Substitutions in a minibinder against a Paraeggerthella flavoprotein

The target is a flavoprotein from Paraeggerthella, with this sequence: MSGRLVIYDAGDLGEEAFERGFSDQDTMFSATPEVRMCIGCFGCWVKTPGTCVLRDRCQQMPQLLRQSDAVVVVSPLVYGGYSCSVKAVFDRSIGYLLPYFRMVDGQMHHAMRYDHAYRQEVHFYGPSTHEERDLARRFVRANAVNFNVSEVDVHFHEGVEQAKEAAL

The starting design is an 80-residue minibinder: GEEELREALEIAREVYNLVAELDRKGKITVSNARFVFAFIKYFLKDARRYAESGTPIPERDLRNYKTILQQRLEFYRQLQ

The two are predicted to dock like this:
């Protein structure tokens, strides 16, 4: 059941070429085939707690996260963050959180829907500046805190092939 | 029903006012405050949609809205 969940935007490389060489124990989730954007409706908290109301491949993202020991993300670096496609996957995943807050070490955090934590490994690719890389690290770490991620690593690569090789 | 909806709306007003105060005092982040305001806005929009259609808001949805707002109110009161 559990293992790695690989969420990726392969850009021009394409899904088939990107997925070649990954273990059959990995769950591959391409962000680039049509993924509907989160519509900001809070239905995953109110109408269908834990499950997105939009019926597509992202509908069960909270369950995929719950089932994974590690989440690997491969994305082009776009303005110091994930590509729009990868961001959409994470936006559609907020049903993984409870809407309630709790205090942890003097800071506000979401209460977690599941007694579960995964490790997160992020591989950005494409040209970047020092400033963009620093921003990306801060963004990824802030997002990971919201998802109660146990460990976060962020890496930068020249291109999608190098990012793929590192993620294997 | 209508009385529970009125209660939920009153709790939403209290949450809105308290979060706005905490935001002004720098006791919560701007993004956290904006997220709460978006939730309240959606609740009001959803409630208005049902009212305009002549259909009562489903009791389970209303209970979920009310529960979320009440817990948020209690939580934010601790930050005053």
């Amino acid at each position: 059941m559990s293992g790695r969940l690989v969420i990726y935007d392969a850009g021009d490389l394409g899904e088939e070429a990107f997925e070649r060489g990954f273990s059959d124990q990995d769950t591959m989730f391409s962000a680039t085939p049509e993924v509907r954007m989160c519509i900001g409706c809070f239905g995953c908290w109110v109408k269908t707690p834990g499950t997105c109301v939009l019926r597509d491949r992202c509908q069960q993202m909270p369950q995929l996260l719950r089932q994974s020991d590690a989440v690997v993300v491969v994305s082009p670096l776009v303005y110091g963050g994930y590509s729009c496609s990868v961001k959409a996957v994470f936006d559609r995943s907020i049903g993984y959180l409870l809407p309630y807050f709790r205090m942890v070490d003097g800071q506000m955090h979401h209460a977690m829907r599941y007694d579960h934590a995964y490790r997160q490994e992020v591989h950005f690719y494409g040209p970047s500046t020092h400033e963009e890389r620093d921003l990306a690290r801060r963004f990824v770490r802030a997002n990971a805190v919201n998802f109660n991620v146990s460990e976060v690593d962020v890496h930068f690569h020249e291109g999608v092939e190098q990012a793929k090789e590192a993620a294997l | 029903g209508e009385e529970e909806l009125r209660e939920a709306l009153e709790i939403a007003r209290e949450v809105y006012n308290l979060v706005a105060e905490l935001d002004r005092k720098g006791k919560i982040t701007v993004s956290n405050a904006r997220f709460v305001f978006a939730f309240i806005k959606y609740f009001l929009k959803d409630a208005r949609r049902y009212a305009e259609s002549g259909t009562p808001i489903p009791e389970r949805d209303l209970r979920n809205y009310k529960t979320i707002l009440q817990q948020r109110l209690e939580f934010y009161r601790q930050l005053q």

All structures and changes in binding described here are computed predictions, not laboratory measurements.

The first candidate is D61W+Y65H, in the binder's third helix. Both original residues rest against target Val46, and Asp61 also forms a salt bridge with target Lys47. In terms of predicted binding, the pair is a step backward from the starting design, which remains the baseline. No reliable bound arrangement emerges. Trading the salt bridge for a bulky ring may be responsible, but the two substitutions cannot be separated.

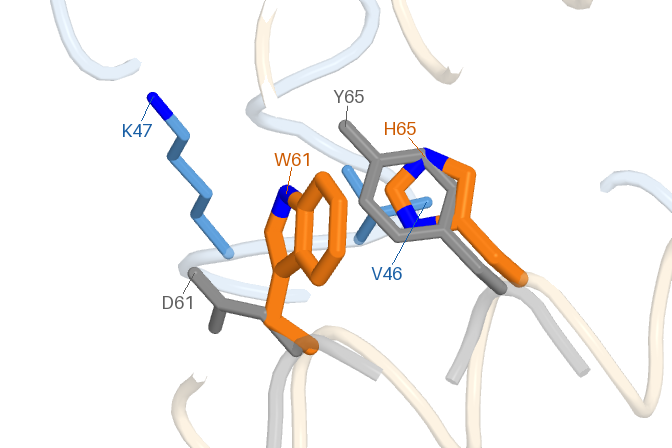
D61W+Y65H is shown with old side chains in gray, new ones in orange, and target Val46 and Lys47 in blue. Only one of the repeated predictions is pictured each time, with dashes for its possible hydrogen bonds; the text counts only contacts that most of the models share.

F35K+F75M replaces two binder rings: Phe35 touches target Phe42 and Trp45, while Phe75 touches target Phe101, Met103 and Met108. When the pair is introduced, predicted binding holds steady, and the baseline stays. Lys35 only grazes Phe42, Met75 keeps the ring's partners, and binder Tyr76 gains contact with Met108. Neither ring appears essential.

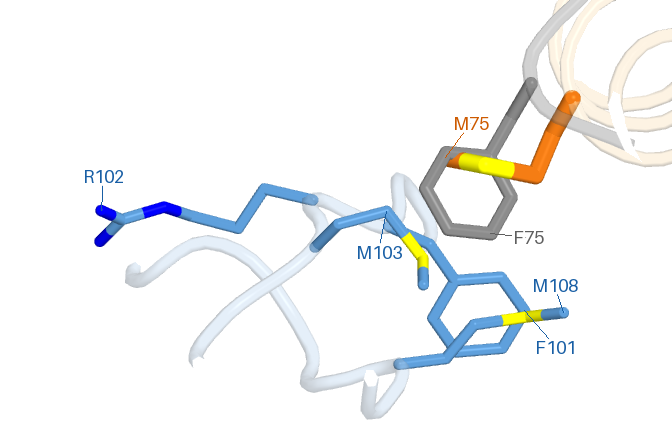
F75M is shown beside target Phe101, Met103 and Met108.

F39L alters a residue of the binder's second helix that lies against target Phe42 and Val46. Relative to the baseline, it does not alter the modelled association and is not kept. Leu39 holds on to Phe42 but loses Val46, suggesting that a smaller hydrophobic side chain can suffice.

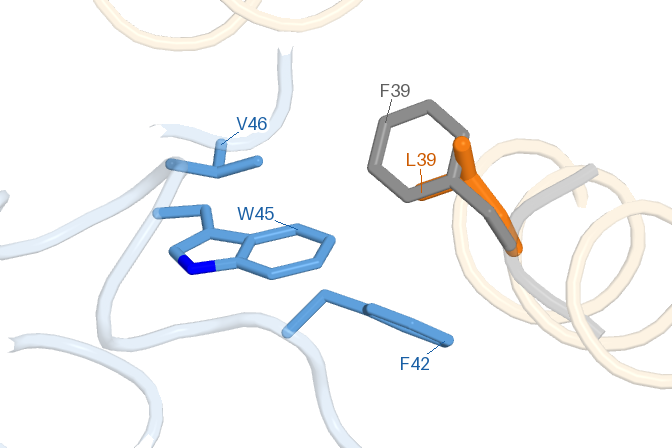
F39L appears with target Phe42, Trp45 and Val46.

R49V+F75L replaces binder Arg49, which sits near the like charge of target Lys47, and Phe75, on the target's Phe101, Met103 and Met108 patch. For predicted binding it is neither a gain nor a loss, and it is set aside. Val49 makes no lasting contact, while Leu75 covers the same patch. The charge repulsion probably costs little.

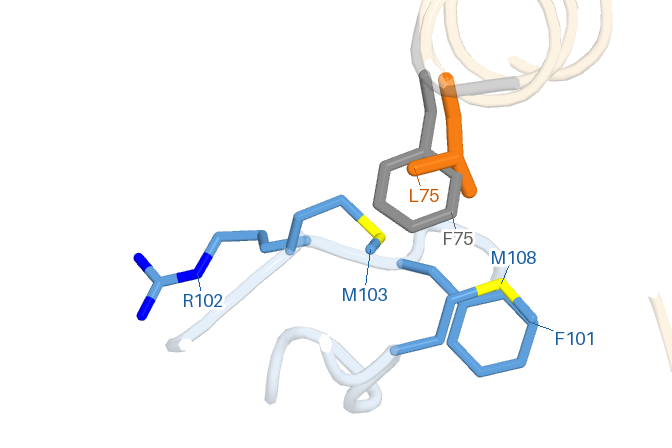
F75L is drawn with target Phe101, Met103 and Met108.

D61S+I68M changes binder Asp61, the partner of target Val46 and Lys47, and binder Ile68, which meets target Pro99 and Tyr100. With both in place, computed binding declines, and the pair is dropped. The binder cannot be placed with confidence, so no new contacts explain the result. Either the missing charge or the altered shape at 68 could contribute.

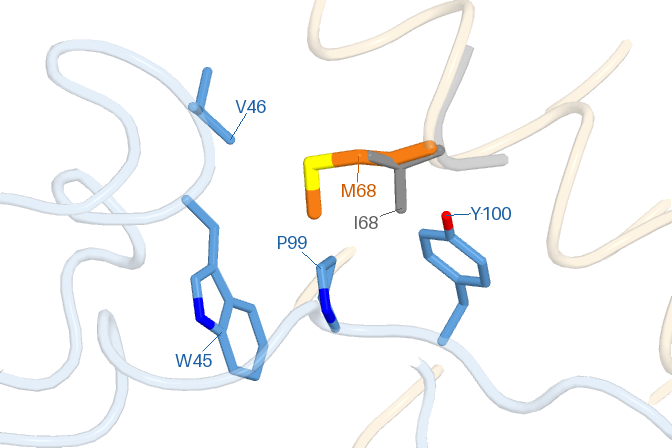
I68M is shown with target Trp45, Val46, Pro99 and Tyr100.

F39M+F75I exchanges the binder ring on target Phe42 and Val46 and the one on target Phe101, Met103 and Met108. The predicted association is unaltered, as is the baseline. Met39 touches only Phe42, and Ile75 retains the whole patch. Both sites seem to accept nonaromatic hydrophobic residues.

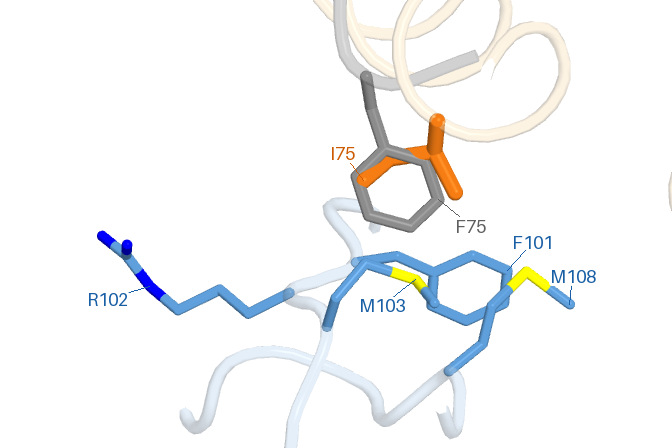
F75I appears beside target Phe101, Met103 and Met108.

D46E+R60F changes two binder links to target Lys47: a salt bridge from Asp46 and a hydrogen bond from Arg60 to the lysine's backbone. In terms of predicted binding, it is an improvement and becomes the baseline. Glu46 only brushes Lys47, while Phe60 settles against target Pro49. Aromatic rings pack well on proline, which may outweigh the lost polar links, although neither substitution is tested alone.

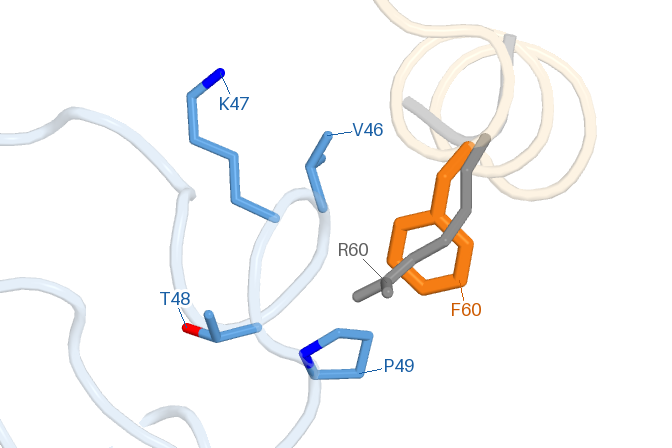
R60F is shown along target Val46, Lys47, Thr48 and Pro49.

Q71M replaces a glutamine in the binder's third helix that leans on target Tyr100. When it enters the new baseline, modelled binding holds steady, and it is not retained. Met71 still meets Tyr100, but binder Ile68 no longer does. Extra hydrophobicity here apparently brings no net benefit.

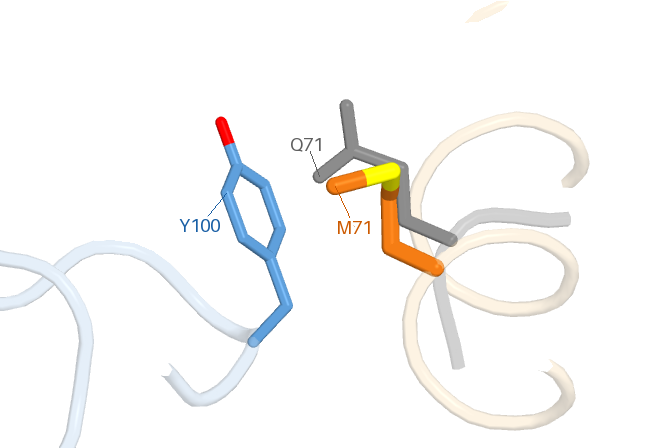
Q71M is drawn next to target Tyr100.

F60L+Q71F alters the binder residues resting on target Pro99's neighbor Tyr100 (Gln71) and on target Pro49 (Phe60). Relative to the baseline, it weakens the predicted association and is dropped. Leu60 has no steady partner, while Phe71 stays on Tyr100. Binder Thr67 loses Tyr100, and binder Ile68 gains target Trp45. Losing Pro49 is a plausible cause, though Phe71 may share the blame.

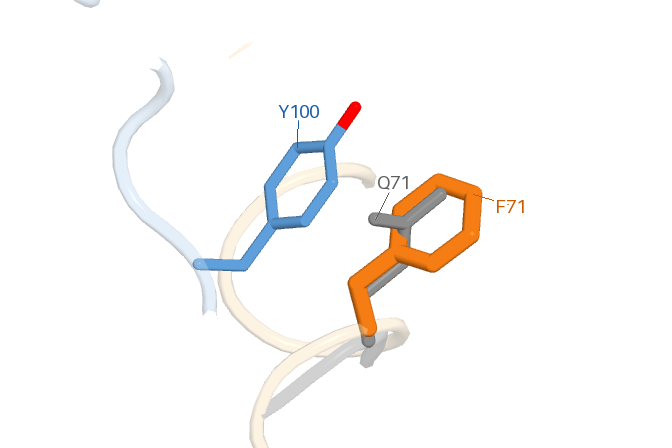
Q71F appears beside target Tyr100.

N32T+F39P falls in the binder's second helix, where Asn32 skims target Phe101 and Met108, and Phe39 contacts target Phe42 and Val46. For computed binding this is a step backward, so the baseline stands. Thr32 makes no stable contact, Pro39 meets target Phe42 and Trp45, and binder Tyr76 picks up Phe101. Proline lacks the backbone hydrogen that a helix needs for bonding, so it may unsettle this segment.

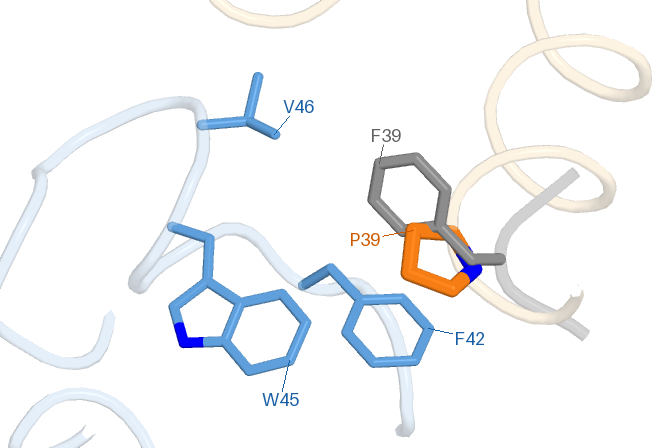
F39P is shown with target Phe42, Trp45 and Val46.

I68L swaps the binder isoleucine on target Pro99 and Tyr100 for its isomer. When it is introduced, predicted binding declines sharply, and Ile68 stays. No dependable complex is available to inspect. Since leucine differs in branching rather than size, the position probably demands a particular shape.

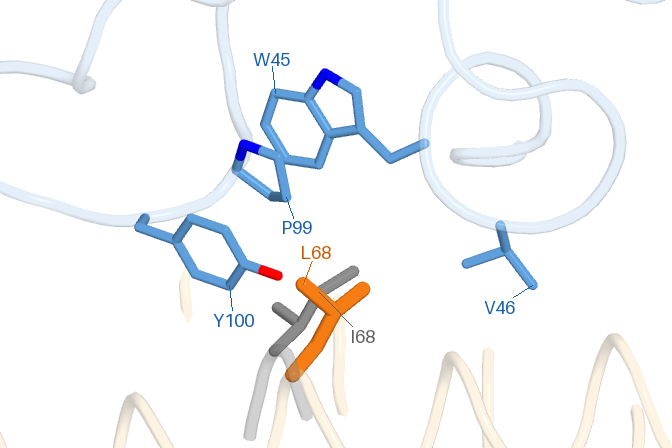
I68L is drawn with target Trp45, Val46, Pro99 and Tyr100.

A38S+E46L replaces binder Ala38, tucked against target Phe42, and binder Glu46, in marginal contact with target Lys47. The pair weakens the modelled association relative to the baseline and is discarded. Ser38 scarcely reaches Phe42, and Leu46 has no persistent contact. A hydroxyl may suit the aromatic surface less than a bare methyl does, and removing an acid near Lys47 could also matter.

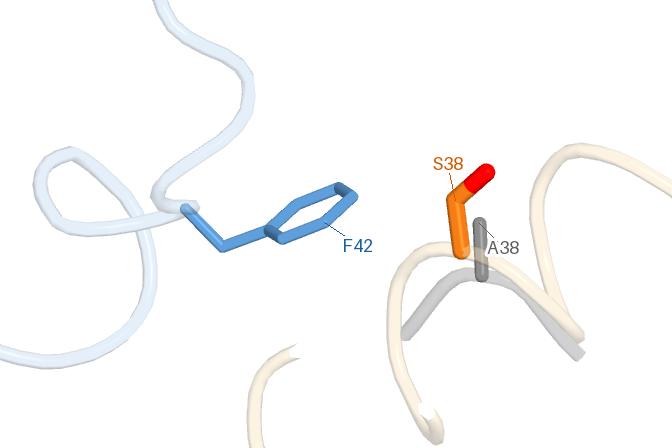
A38S appears next to target Phe42.

Q71H+R72W changes neighbors in the binder's third helix. Gln71 touches target Tyr100, while Arg72 lies on target Phe101 and hydrogen bonds to the backbone of target Pro99. In terms of predicted binding, this is a large improvement and becomes the baseline. His71 and Trp72 preserve those interactions. Binder Asn32 gains target Met108, and binder Phe35 gains target Phe101 and His110, although binder Ile68 loses Tyr100. Tryptophan offers a hydrogen bond donor on a broad, rigid ring, which may seat the binder better, but His71 could contribute too.

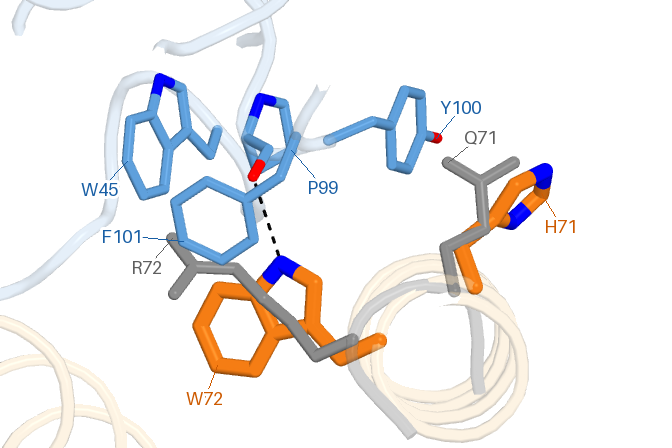
Q71H+R72W is shown with target Trp45, Pro99, Tyr100 and Phe101.

I68V shortens binder Ile68, which now rests only on target Pro99. When it is introduced into the baseline, computed binding declines, so isoleucine is kept. Val68 still touches Pro99, and the contacts alone do not explain the loss. Valine shares isoleucine's branching but may fill the space less completely.

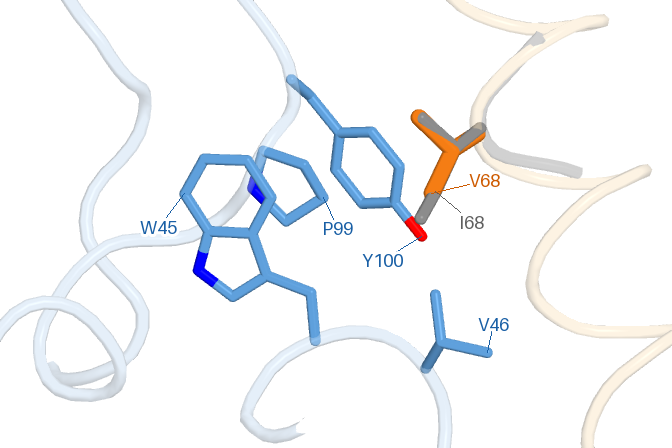
I68V appears with target Trp45, Val46, Pro99 and Tyr100.

F35E puts an acid in place of binder Phe35, now touching target Phe42, Trp45, Phe101 and His110. Relative to the baseline, it strengthens the predicted association and is carried forward. Glu35 keeps only His110, to which it also hydrogen bonds. Binder Ala38 gains contact with Phe42, and binder Phe39 with Trp45. A specific polar bond, with neighbors taking over the packing, seems to serve better than the ring.

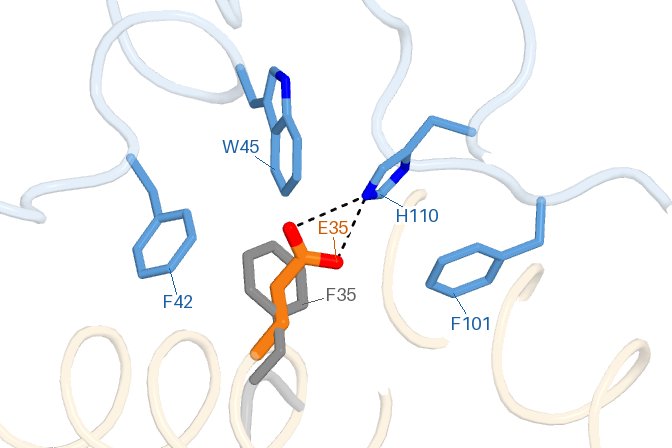
F35E is drawn with target Phe42, Trp45, Phe101 and His110.

N32D+D61S alters binder Asn32, on target Met108, and binder Asp61, which contacts target Val46 and pairs with target Lys47. For modelled binding it is a step backward and is not adopted. Asp32 keeps Met108, but Ser61 hardly reaches either partner. Binder Glu46 takes up a salt bridge with Lys47, perhaps an inadequate replacement, although the new charge at 32 may also hurt.

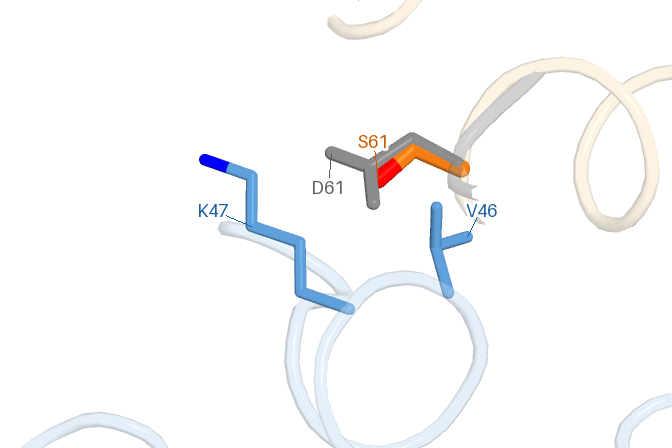
D61S is shown beside target Val46 and Lys47.

F39V+F75M replaces binder Phe39, now on target Phe42, Trp45 and Val46, and binder Phe75, on target Phe101 and Met108. With this pair, predicted binding declines, and the baseline stays. Val39 loses Val46, while Met75 keeps both partners. On the binder, Glu46, Thr67 and Leu79 gain target Lys47, Tyr100 and Met108 respectively, and Asn32 loses Met108. Valine's small size and poor helix propensity are likelier causes than the lost Val46 contact, which Leu39 and Met39 also lack. Those variants and Met75, however, are tolerated only on an earlier baseline so far as the candidates show.

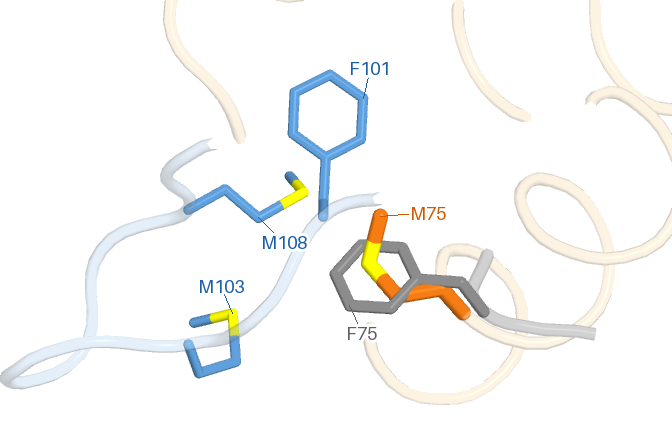
F75M appears with target Phe101, Met103 and Met108.

The best design carries F35E+D46E+R60F+Q71H+R72W, has a confidently modelled interface, and is predicted to bind far better than the start: GEEELREALEIAREVYNLVAELDRKGKITVSNAREVFAFIKYFLKEARRYAESGTPIPEFDLRNYKTILQHWLEFYRQLQ

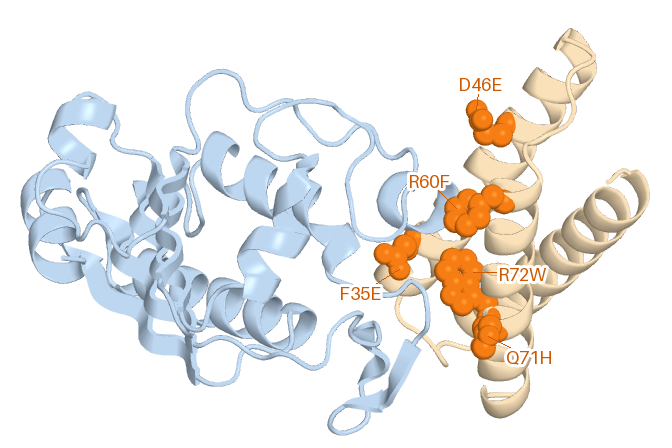
The whole final complex has the target in pale blue, the binder in pale orange, and side chains that differ from the start as orange spheres.

The predictions favor a binder whose second and third helices cover two largely hydrophobic target stretches, Cys41 to Pro49 and Pro99 to His110, with a few well-placed polar bonds. The largest gain comes from binder His71 and Trp72 together, lying on target Tyr100 and Phe101 and preserving the hydrogen bond to the Pro99 backbone. With that pair present, glutamate is favored at binder position 35, facing target His110. An aromatic ring at 60, against target Pro49, also appears useful, though it arrives together with binder Glu46.

Among the original binder residues, Ile68 on target Pro99 has the clearest support, since leucine and valine each lower predicted binding on their own. Paired substitutions suggest keeping Asp61 for its salt bridge to target Lys47, and a small nonpolar Ala38 against target Phe42. Binder Asn64 and Tyr65 hold target Val46, Asn64 through a backbone hydrogen bond as well as packing, but neither is tested alone. Binder positions 39 and 75 appear to accept several sizeable hydrophobic side chains, with no sign that any improves on phenylalanine. The predictions argue against reshaping Ile68 and, less firmly, against removing the acid at 61 or the ring at 60, or placing proline or valine at 39.